Biochemist: The target is a four-helix bundle protein from Bacteroidota, and the site is a helical surface where acidic and basic side chains sit close together with greasy and aromatic ones between them. A binder has to match each charge with its opposite and still bury nonpolar surface. Our starting point is an antibody Fv, numbered sequentially along each chain rather than by an antibody scheme.

Target sequence: MKSHKDLDIYNLAFEYAVEVHKLTLKLPKYELYEQGSQVRRSSKSIKDNIIEGYGRKAYKNDFIKFLIYAYASLLECKSQLEMISQLYPDLEVESMIVKYDELGAKIYKFTNYVESNWKTNR

Starting heavy and light chains: VH: QVQLVQSGAEVKKPGSSVKVSCKASGGSFSNYDVIWVRQAPGQGLEWMGRIDFDTGTTNYAQKFQGRVTITADKSTTTAYMELSSLRSEDTAVYYCARTGFEGGSIIIGDWGQGTLVTVSS VL: DIQMTQSPSTLSASVGDRVTITCRASQSILNFLAWYQQKPGKAPKLLIYKASSLYSGVPSRFSGSGSGTEFTLTISSLQPDDFATYYCQQLLLLPRTFGQGTKLEIK

Folding the sequences together gives this model.
Amino acid sequence: MKSHKDLDIYNLAFEYAVEVHKLTLKLPKYELYEQGSQVRRSSKSIKDNIIEGYGRKAYKNDFIKFLIYAYASLLECKSQLEMISQLYPDLEVESMIVKYDELGAKIYKFTNYVESNWKTNR
Amino acid sequence: QVQLVQSGAEVKKPGSSVKVSCKASGGSFSNYDVIWVRQAPGQGLEWMGRIDFDTGTTNYAQKFQGRVTITADKSTTTAYMELSSLRSEDTAVYYCARTGFEGGSIIIGDWGQGTLVTVSS
Amino acid sequence: DIQMTQSPSTLSASVGDRVTITCRASQSILNFLAWYQQKPGKAPKLLIYKASSLYSGVPSRFSGSGSGTEFTLTISSLQPDDFATYYCQQLLLLPRTFGQGTKLEIK
């Protein structure tokens, strides 16, 4: 790997954060700064944790730690999208939830791959 | 160096079912997806479905939804694909494949040898 | 479902030729595209992943390019072993659809 952009999980997390940002602009005005703000922050946090883990990848346990944080941010983001789906069914948020389910599985599997394949003294 | 070994060729009558096995040898399915792809004679590759080998979570192409069942047996490192209500147009070679990692990318690099299923009356 | 369309369906060429096969997605798939080679009676063999990355053991005369909706597989100097059918596949969304294939034949 030469860059964090070689990570499938980073590229997907980035693309999905852009999609979530655009989706939240369709919410009622008062939600833009409430639920919209929350889910914009959590969706961007996924990629931010992945890139922080990548920056620490020389240390296996640090890389894994930030991949776990990315997964936790993903769960937060999904929960917020599920709430929005219940309150605003016309926004068709469910396709994003399915995308995040798949991304979550990818982060989990990549974390296990790092656990098995990274050699480090920490 | 994983080898995916599939069960042997089968001849089936319309309306019956077939169950094809895919066993990992010299490796594992743990932490990977097993996918199923078919190819009718003279035709292209057609994605059928996948299973997360560890969790059992499946996804199927809409064309096969309701007729295909993909399962995993962790104790034998074997995945299965069962296709029901067979028709003559289901005559094909059925391949299993395993995902893998090439650096930070998920690839499909390990394929079984294929299993010919012939549906004829 | 994302539709993957290859062109041409059949391509006739001679040893030493430079050949180009294209693959078009019905919507953006970023760079989540793989190319496969398949010979009669054999399973597909991975050539290119992530649109442009050469898989281990694949000869350097194979190259891939593109992103978004338009992708190209190029063989710079065709060898006898390269006469086969080529498939693209998108790996962004489920189902992971394949193109219909391009048969590369000797002229």
């Amino acid at each position: 790997m030469k860059s964090h952009k070689d990570l499938d999980i980073y590229n997907l997390a980035f693309e999905y954060a852009v999609e979530v940002h655009k989706l939240t602009l369709k919410l009622p005005k008062y939600e833009l700064y409430e639920q919209g703000s929350q889910v914009r922050r959590s969706s961007k946090s996924i990629k931010d944790n992945i890139i922080e883990g990548y920056g620490r990848k020389a240390y296996k346990n640090d890389f894994i730690k930030f991949l776990i944080y990315a997964y936790a941010s993903l769960l937060e983001c999904k929960s917020q999208l599920e709430m929005i789906s219940q309150l605003y069914p016309d926004l068709e948020v469910e396709s994003m939830i399915v995308k995040y389910d798949e991304l979550g599985a990818k982060i989990y599997k990549f974390t296990n791959y790092v656990e098995s394949n990274w050699k480090t003294n920490r | 160096q994983v080898q995916l070994v599939q069960s042997g060729a089968e001849v089936k009558k319309p309306g019956s079912s077939v169950k094809v096995s895919c066993k990992a040898s010299g490796g594992s399915f743990s932490n990977y997806d097993v996918i199923w792809v078919r190819q009718a004679p003279g035709q292209g590759l057609e994605w059928m479905g996948r299973i997360d080998f560890d969790t059992g979570t499946t996804n199927y192409a809409q064309k096969f939804q309701g007729r295909v069942t993909i399962t995993a047996d962790k104790s034998t490192t074997t995945a299965y694909m069962e296709l029901s209500s067979l028709r003559s147009e289901d005559t094909a070679v059925y391949y299993c494949a395993r995902t893998g990692f090439e650096g930070g990318s998920i690839i499909i690099g390990d394929w079984g040898q294929g299993t010919l299923v012939t549906v004829s009356s | 479902d994302i539709q993957m369309t290859q062109s041409p369906s059949t391509l006739s060429a001679s040893v030493g030729d430079r050949v180009t096969i294209t693959c078009r997605a019905s919507q953006s798939i970023l760079n989540f595209l793989a190319w496969y080679q398949q010979k009669p009676g054999k399973a597909p063999k991975l050539l290119i992943y992530k649109a442009s990355s050469l898989y281990s053991g694949v000869p350097s005369r194979f190259s891939g390019s593109g992103s978004g909706t338009e992708f190209t597989l190029t063989i710079s100097s065709l060898q006898p072993d390269d006469f086969a059918t080529y498939y693209c596949q998108q790996l962004l969304l489920l189902p992971r659809t394949f193109g219909q294939g391009t048969k590369l034949e000797i002229k």

Structural biologist: Structures and binding effects alike are computed here, not measured, so whether any of these designs really binds is unknown. The starting design is the first reference. In its model, heavy-chain Asp33 and Asp52 pair with target Lys109, and light-chain Lys50 pairs with target Asp6.

Biochemist: Take light-chain Asn31→Asp, in CDR-L1. Is the interaction with the target likely to be reinforced?

Structural biologist: No, it is likely undermined, with a large predicted loss, so the reference stays. The contacts don't explain why. Asn31 has no steady contact with the target, and the model gives no dependable placement for Asp31.

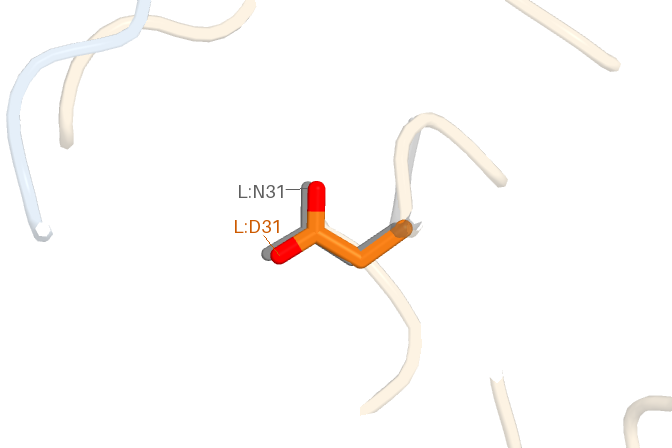
Light-chain Asn31→Asp laid onto the earlier design's pose, with the old side chain in gray and the new one in orange; target residues would be blue, but none is close enough to be drawn. Each close-up shows one of several predicted models, with close polar atoms joined by dashes; the discussion ignores those that don't recur across predictions.

Biochemist: Would heavy-chain Ile106→Arg, in CDR-H3, be a gain or a loss for binding to the target?

Structural biologist: A loss, and a large one by prediction; the reference is unchanged. Ile106 makes a hydrogen bond to target Asp8 through its backbone, and no reliable contact is predicted for Arg106. One possible reason is charge: arginine brings a positive group to a region that already holds target Lys106 and Lys109.

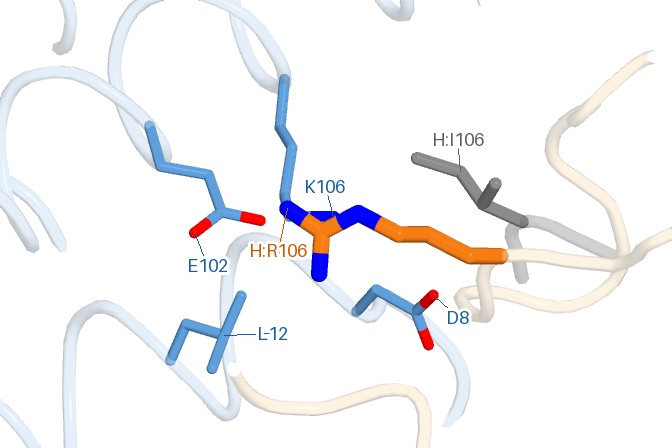
Heavy-chain Ile106→Arg laid onto the earlier design's pose, with target Asp8, Leu12, Glu102 and Lys106.

Biochemist: Judge the heavy-chain Asn31→Gly + heavy-chain Gly104→Arg + light-chain Phe32→Thr variant, which touches CDR-H1, CDR-H3 and CDR-L1. Does binding to the target drop?

Structural biologist: Yes, it is predicted to drop a long way, and the reference stays. Asn31 hydrogen-bonds to target Asn112 and to the backbone of Lys109, Gly104 shares a backbone-to-backbone hydrogen bond with Asp8, and Phe32 packs against Asp8, Asn11 and Leu12. None of the replacements has a trustworthy modelled contact. Glycine has no side chain to stand in for asparagine's, which may contribute, but the three changes can't be separated.

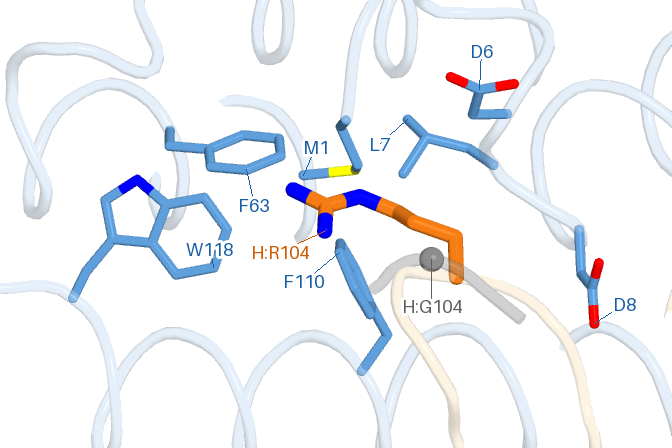
Heavy-chain Gly104→Arg laid onto the earlier design's pose, with target Met1, Asp6, Leu7, Asp8, Phe63, Phe110 and Trp118.

Biochemist: Should I prioritize heavy-chain Thr55→Val + Thr99→Pro + Phe101→Asp when choosing which binders to make? The first is in CDR-H2, the others in CDR-H3.

Structural biologist: No, deprioritize it; predicted binding falls sharply, and the reference holds. Thr55 and Thr99 have no steady target contact. Phe101 does: it packs against target Lys109, Phe110 and Tyr113. Aspartate is small and charged, so it probably can't replace an aromatic ring beside Phe110 and Tyr113. That is an inference, since the changes come together and the variant's interface isn't modelled with confidence.

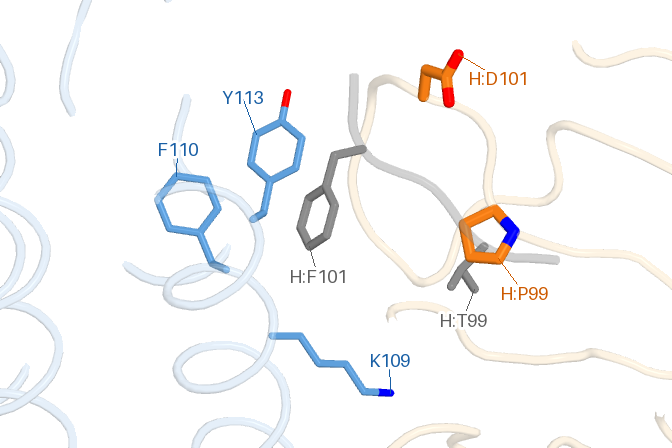
Heavy-chain Phe101→Asp and Thr99→Pro laid onto the earlier design's pose, with target Lys109, Phe110 and Tyr113.

Biochemist: Now light-chain Leu30→Asp alone, in CDR-L1. Is the interaction likely to be reinforced?

Structural biologist: No, likely undermined, again by a large predicted margin, so nothing is carried forward. Leu30 packs against target Glu15. Aspartate would put a second negative charge near that glutamate, and repulsion is a plausible reason for the loss, though the model doesn't settle where Asp30 goes.

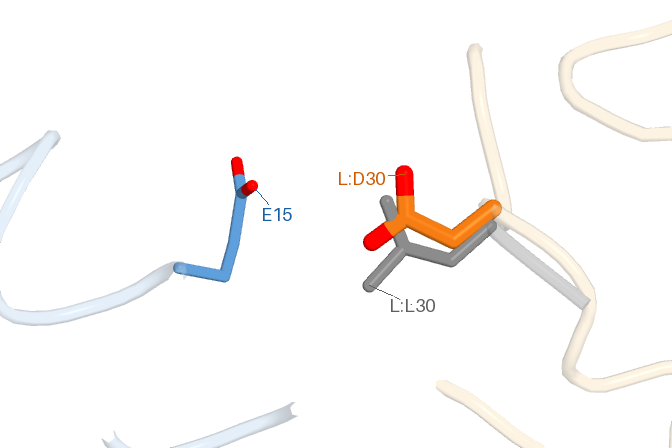
Light-chain Leu30→Asp laid onto the earlier design's pose, with target Glu15.

Biochemist: What about the opposite charge there? Would heavy-chain Ile106→Gln + light-chain Leu30→Arg + light-chain Phe32→Val be a gain or a loss?

Structural biologist: A loss by prediction, plain rather than large, and the reference stays. Arg30 does form a salt bridge with target Glu15 and also packs on Asn11. Elsewhere, Val32 only grazes Leu12, where Phe32 packed on Asp8, Asn11 and Leu12, and Gln106 has just slight contact with Asp8 and Lys106 in place of the backbone hydrogen bond to Asp8. Heavy-chain Asn31 also trades its Lys109 and Asn112 contacts for a hydrogen bond to Ser116. Valine's smaller surface may cost more than the new salt bridge returns, but no single change can be blamed.

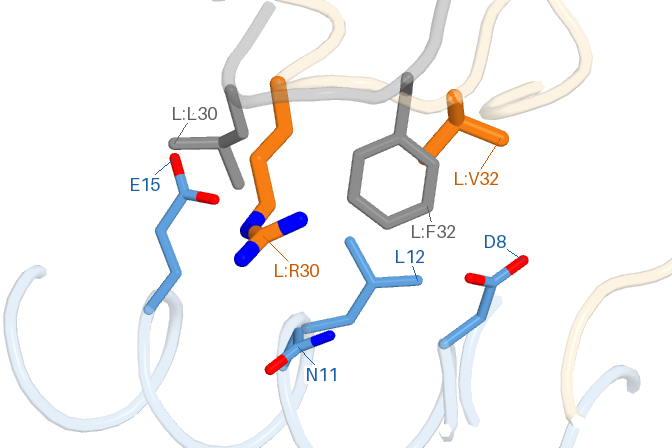
Light-chain Leu30→Arg and Phe32→Val, with target Asp8, Asn11, Leu12 and Glu15.

Biochemist: Judge the heavy-chain Ser105→Pro variant, in CDR-H3: does binding to the target drop?

Structural biologist: Yes, it drops heavily in the predictions, and the reference is kept. Ser105 hydrogen-bonds to target Asp8. Proline has no polar side chain to restore that bond, which may be part of the reason; no contact of Pro105 is predicted reliably.

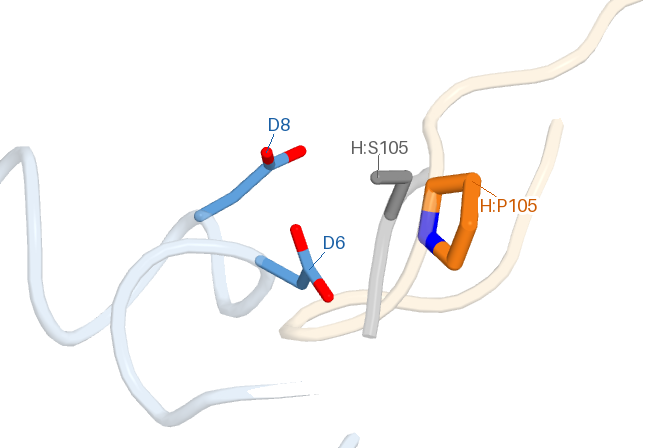
Heavy-chain Ser105→Pro, with target Asp6 and Asp8.

Biochemist: Should I prioritize heavy-chain Asp52→Ser + light-chain Phe32→Met + light-chain Leu94→Trp? They fall in CDR-H2, CDR-L1 and CDR-L3.

Structural biologist: No, deprioritize it; binding is expected to fall by a large amount, and the reference remains. Asp52 forms a salt bridge with target Lys109, and uncharged serine can't, which likely hurts. Phe32 packs on Asp8, Asn11 and Leu12, while Leu94 makes only marginal contact with Glu102. The new side chains have no dependable contacts, so their separate effects stay unknown.

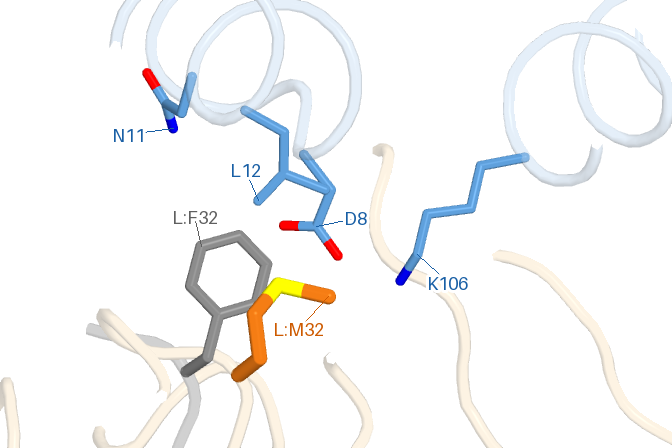
Light-chain Phe32→Met, with target Asp8, Asn11, Leu12 and Lys106.

Biochemist: Three light-chain changes, then: Leu30→Phe + Lys50→Leu + Leu92→Ala, one in each CDR. Is the interaction likely to be reinforced?

Structural biologist: No, likely undermined, with a large predicted loss; the reference is still the starting design. Leu30 packs on target Glu15, Lys50 pairs with Asp6, and Leu92 lightly touches Leu12 and Glu102. Leucine at 50 has no charge to offer Asp6, a reasonable partial explanation. The contacts after the changes aren't resolved, so the shares can't be divided.

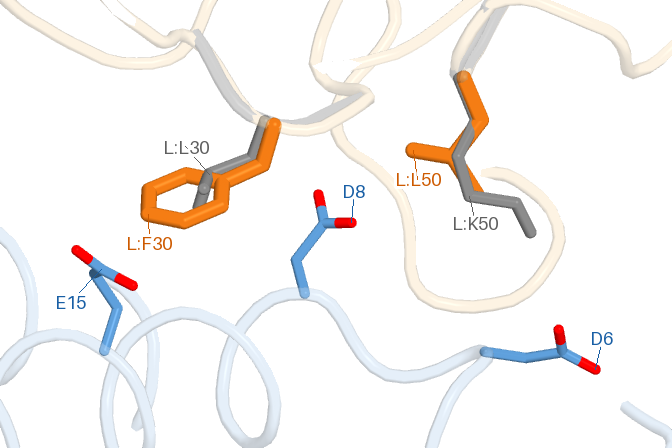
Light-chain Leu30→Phe and Lys50→Leu laid onto the earlier design's pose, with target Asp6, Asp8 and Glu15.

Biochemist: Would heavy-chain Phe101→Tyr + heavy-chain Gly103→Lys + light-chain Leu92→Glu be a gain or a loss? All three are in the CDR3 loops.

Structural biologist: Neither one; predicted binding is about the same, so the reference stays. Tyr101 keeps its packing on target Phe110 and Tyr113 and adds a hydrogen bond to the backbone of Phe110, but loses its packing on Lys109. Lys103 is only loosely near Met1 and Asp6. Glu92 packs on Leu12 and hydrogen-bonds to Tyr16, while heavy-chain Asn31 swaps Lys109 and Asn112 for Ser116. Gains and losses may simply offset each other.

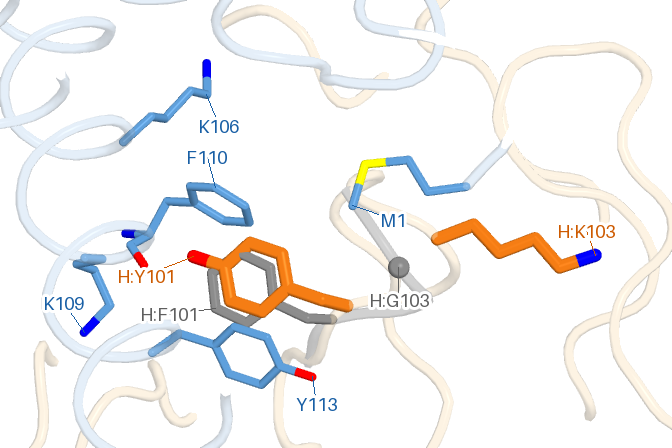
Heavy-chain Phe101→Tyr and Gly103→Lys, with target Met1, Lys106, Lys109, Phe110 and Tyr113.

Biochemist: Judge the light-chain Leu93→Phe variant, in CDR-L3: does binding to the target drop?

Structural biologist: No, it climbs in the predictions, by a plain margin, and this variant becomes the reference. The contacts don't account for it. Leu93 had slight contact with target Lys99, Phe93 shows none that is steady, and heavy-chain Ser105 even loses its hydrogen bond to Asp8.

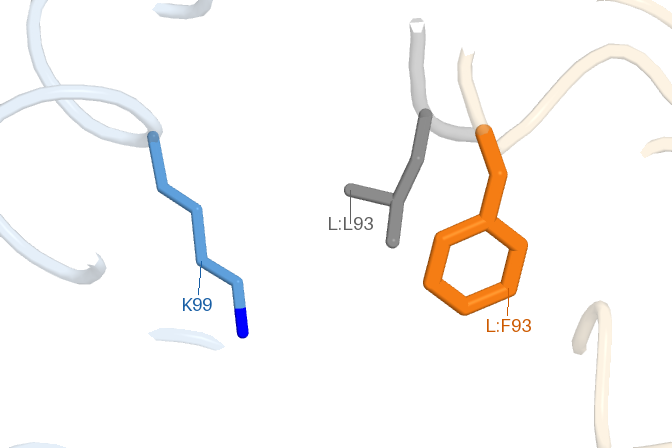
Light-chain Leu93→Phe, with target Lys99.

Biochemist: With Phe93 in place, should I prioritize heavy-chain Ile106→Glu + light-chain Leu94→Ser + light-chain Arg96→Trp? These are CDR3 positions again.

Structural biologist: Yes, prioritize it; binding is predicted to rise plainly, and all three changes join the reference. Arg96 sat close to target Lys106, like charge near like charge, and tryptophan removes that clash, though it makes no steady contact itself. Glu106 gives up the backbone hydrogen bond to Asp8 and the packing on Lys106 for faint contact with Asp8 and Lys109. Ser94 stays at the edge of Glu102. Relief of repulsion at 96 is a likely contributor, not a proven one.

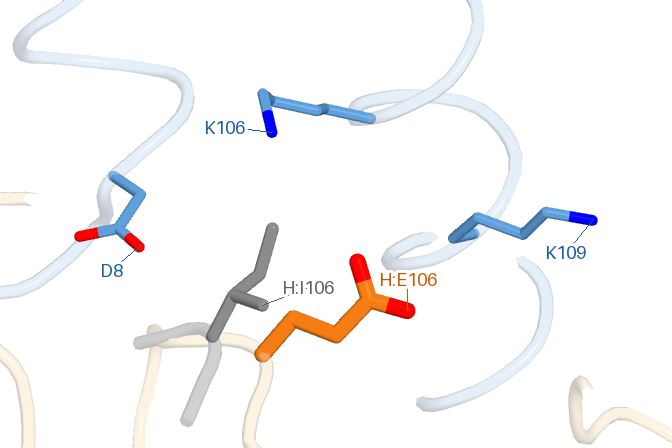
Heavy-chain Ile106→Glu, with target Asp8, Lys106 and Lys109.

Biochemist: On that reference, take heavy-chain Tyr32→Asp + light-chain Asn31→Asp + light-chain Phe32→Ile, in CDR-H1 and CDR-L1. Is the interaction likely to be reinforced?

Structural biologist: Yes, likely reinforced, by a plain predicted margin, and the three changes are carried forward. Ile32 still packs on target Asp8 and Leu12, though no longer on Lys106, and neighboring Leu30 now packs on Asn11, Leu12 and Glu15. That added nonpolar contact may help. Light-chain Asp31 sits near Asp8, an unfavorable pairing, so its presence here doesn't show that it helps; alone in the starting design it was predicted to hurt. Heavy-chain Tyr32 made only marginal contact, and Asp32 makes none that is steady.

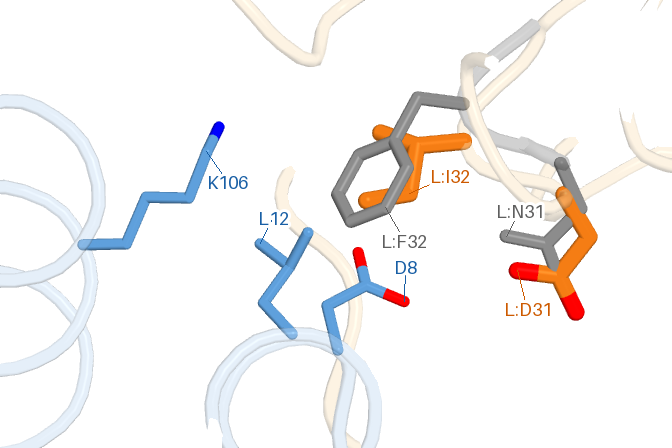
Light-chain Phe32→Ile and Asn31→Asp, with target Asp8, Leu12 and Lys106.

Biochemist: Would heavy-chain Asp33→Val + heavy-chain Gly104→Ser + light-chain Phe93→Leu be a gain or a loss? They lie in CDR-H1, CDR-H3 and CDR-L3.

Structural biologist: A loss, plain in size by prediction, so the reference stands. Val33 still packs on target Lys109 but can't keep aspartate's salt bridge, a likely cost. Ser104 gains a hydrogen bond to the backbone of Asp6 and packing on Leu7 and Phe110, while the backbone pairing with Asp8 disappears. Leu93 packs on Lys99 and Glu102, just as Phe93 did. New salt bridges from heavy-chain Arg50 to Glu102 and Asp54 to Lys109 evidently don't make up the difference.

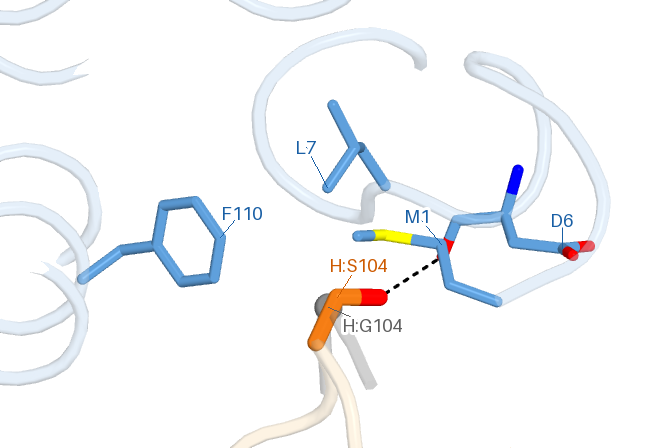
Heavy-chain Gly104→Ser, with target Met1, Asp6, Leu7 and Phe110.

Biochemist: Which design comes out on top, then?

Structural biologist: The reference that last variant was compared with. It carries heavy-chain Tyr32→Asp and Ile106→Glu, and light-chain Asn31→Asp, Phe32→Ile, Leu93→Phe, Leu94→Ser and Arg96→Trp. Its predicted binding is far better than the starting design's.

Best design, heavy and light chains: VH: QVQLVQSGAEVKKPGSSVKVSCKASGGSFSNDDVIWVRQAPGQGLEWMGRIDFDTGTTNYAQKFQGRVTITADKSTTTAYMELSSLRSEDTAVYYCARTGFEGGSEIIGDWGQGTLVTVSS VL: DIQMTQSPSTLSASVGDRVTITCRASQSILDILAWYQQKPGKAPKLLIYKASSLYSGVPSRFSGSGSGTEFTLTISSLQPDDFATYYCQQLLFSPWTFGQGTKLEIK

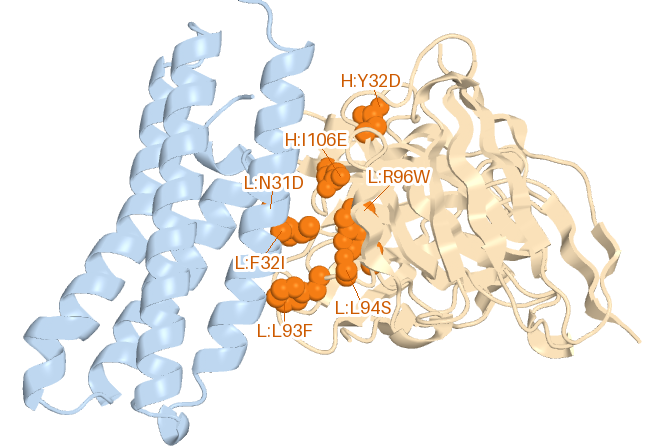
The whole final complex, with the target in pale blue, the binder in pale orange, and the side chains that differ from the start as orange spheres.

Biochemist: What does this target want from a binder?

Structural biologist: The predictions favor acids facing target Lys109, at heavy-chain 33 and 52; replacing either with a neutral residue came only in variants that lost. Heavy-chain 101 wants an aromatic ring against Phe110 and Tyr113: tyrosine appeared in a neutral variant, aspartate in a losing one. Light-chain Lys50 suits Asp6 and Asp8.

Biochemist: And the less polar positions?

Structural biologist: Light-chain 30 favors leucine. Aspartate there is a clear predicted loss on its own, and arginine and phenylalanine appeared only in losing combinations. At light-chain 32, phenylalanine and isoleucine both serve, while threonine, valine and methionine came only in losing company. Light-chain Phe93 has the cleanest support of any gain, though not an explained one.

Biochemist: What should be avoided?

Structural biologist: Arginine at heavy-chain 106 and proline at heavy-chain 105, each a large predicted loss alone. Glutamate at 106 belongs to a winning combination, so its own share is unknown. Glycine at heavy-chain 104 looks worth keeping, since both replacements came in losing variants. Be wary of extra positive charge near Lys106, and of light-chain Asp31 outside the final context.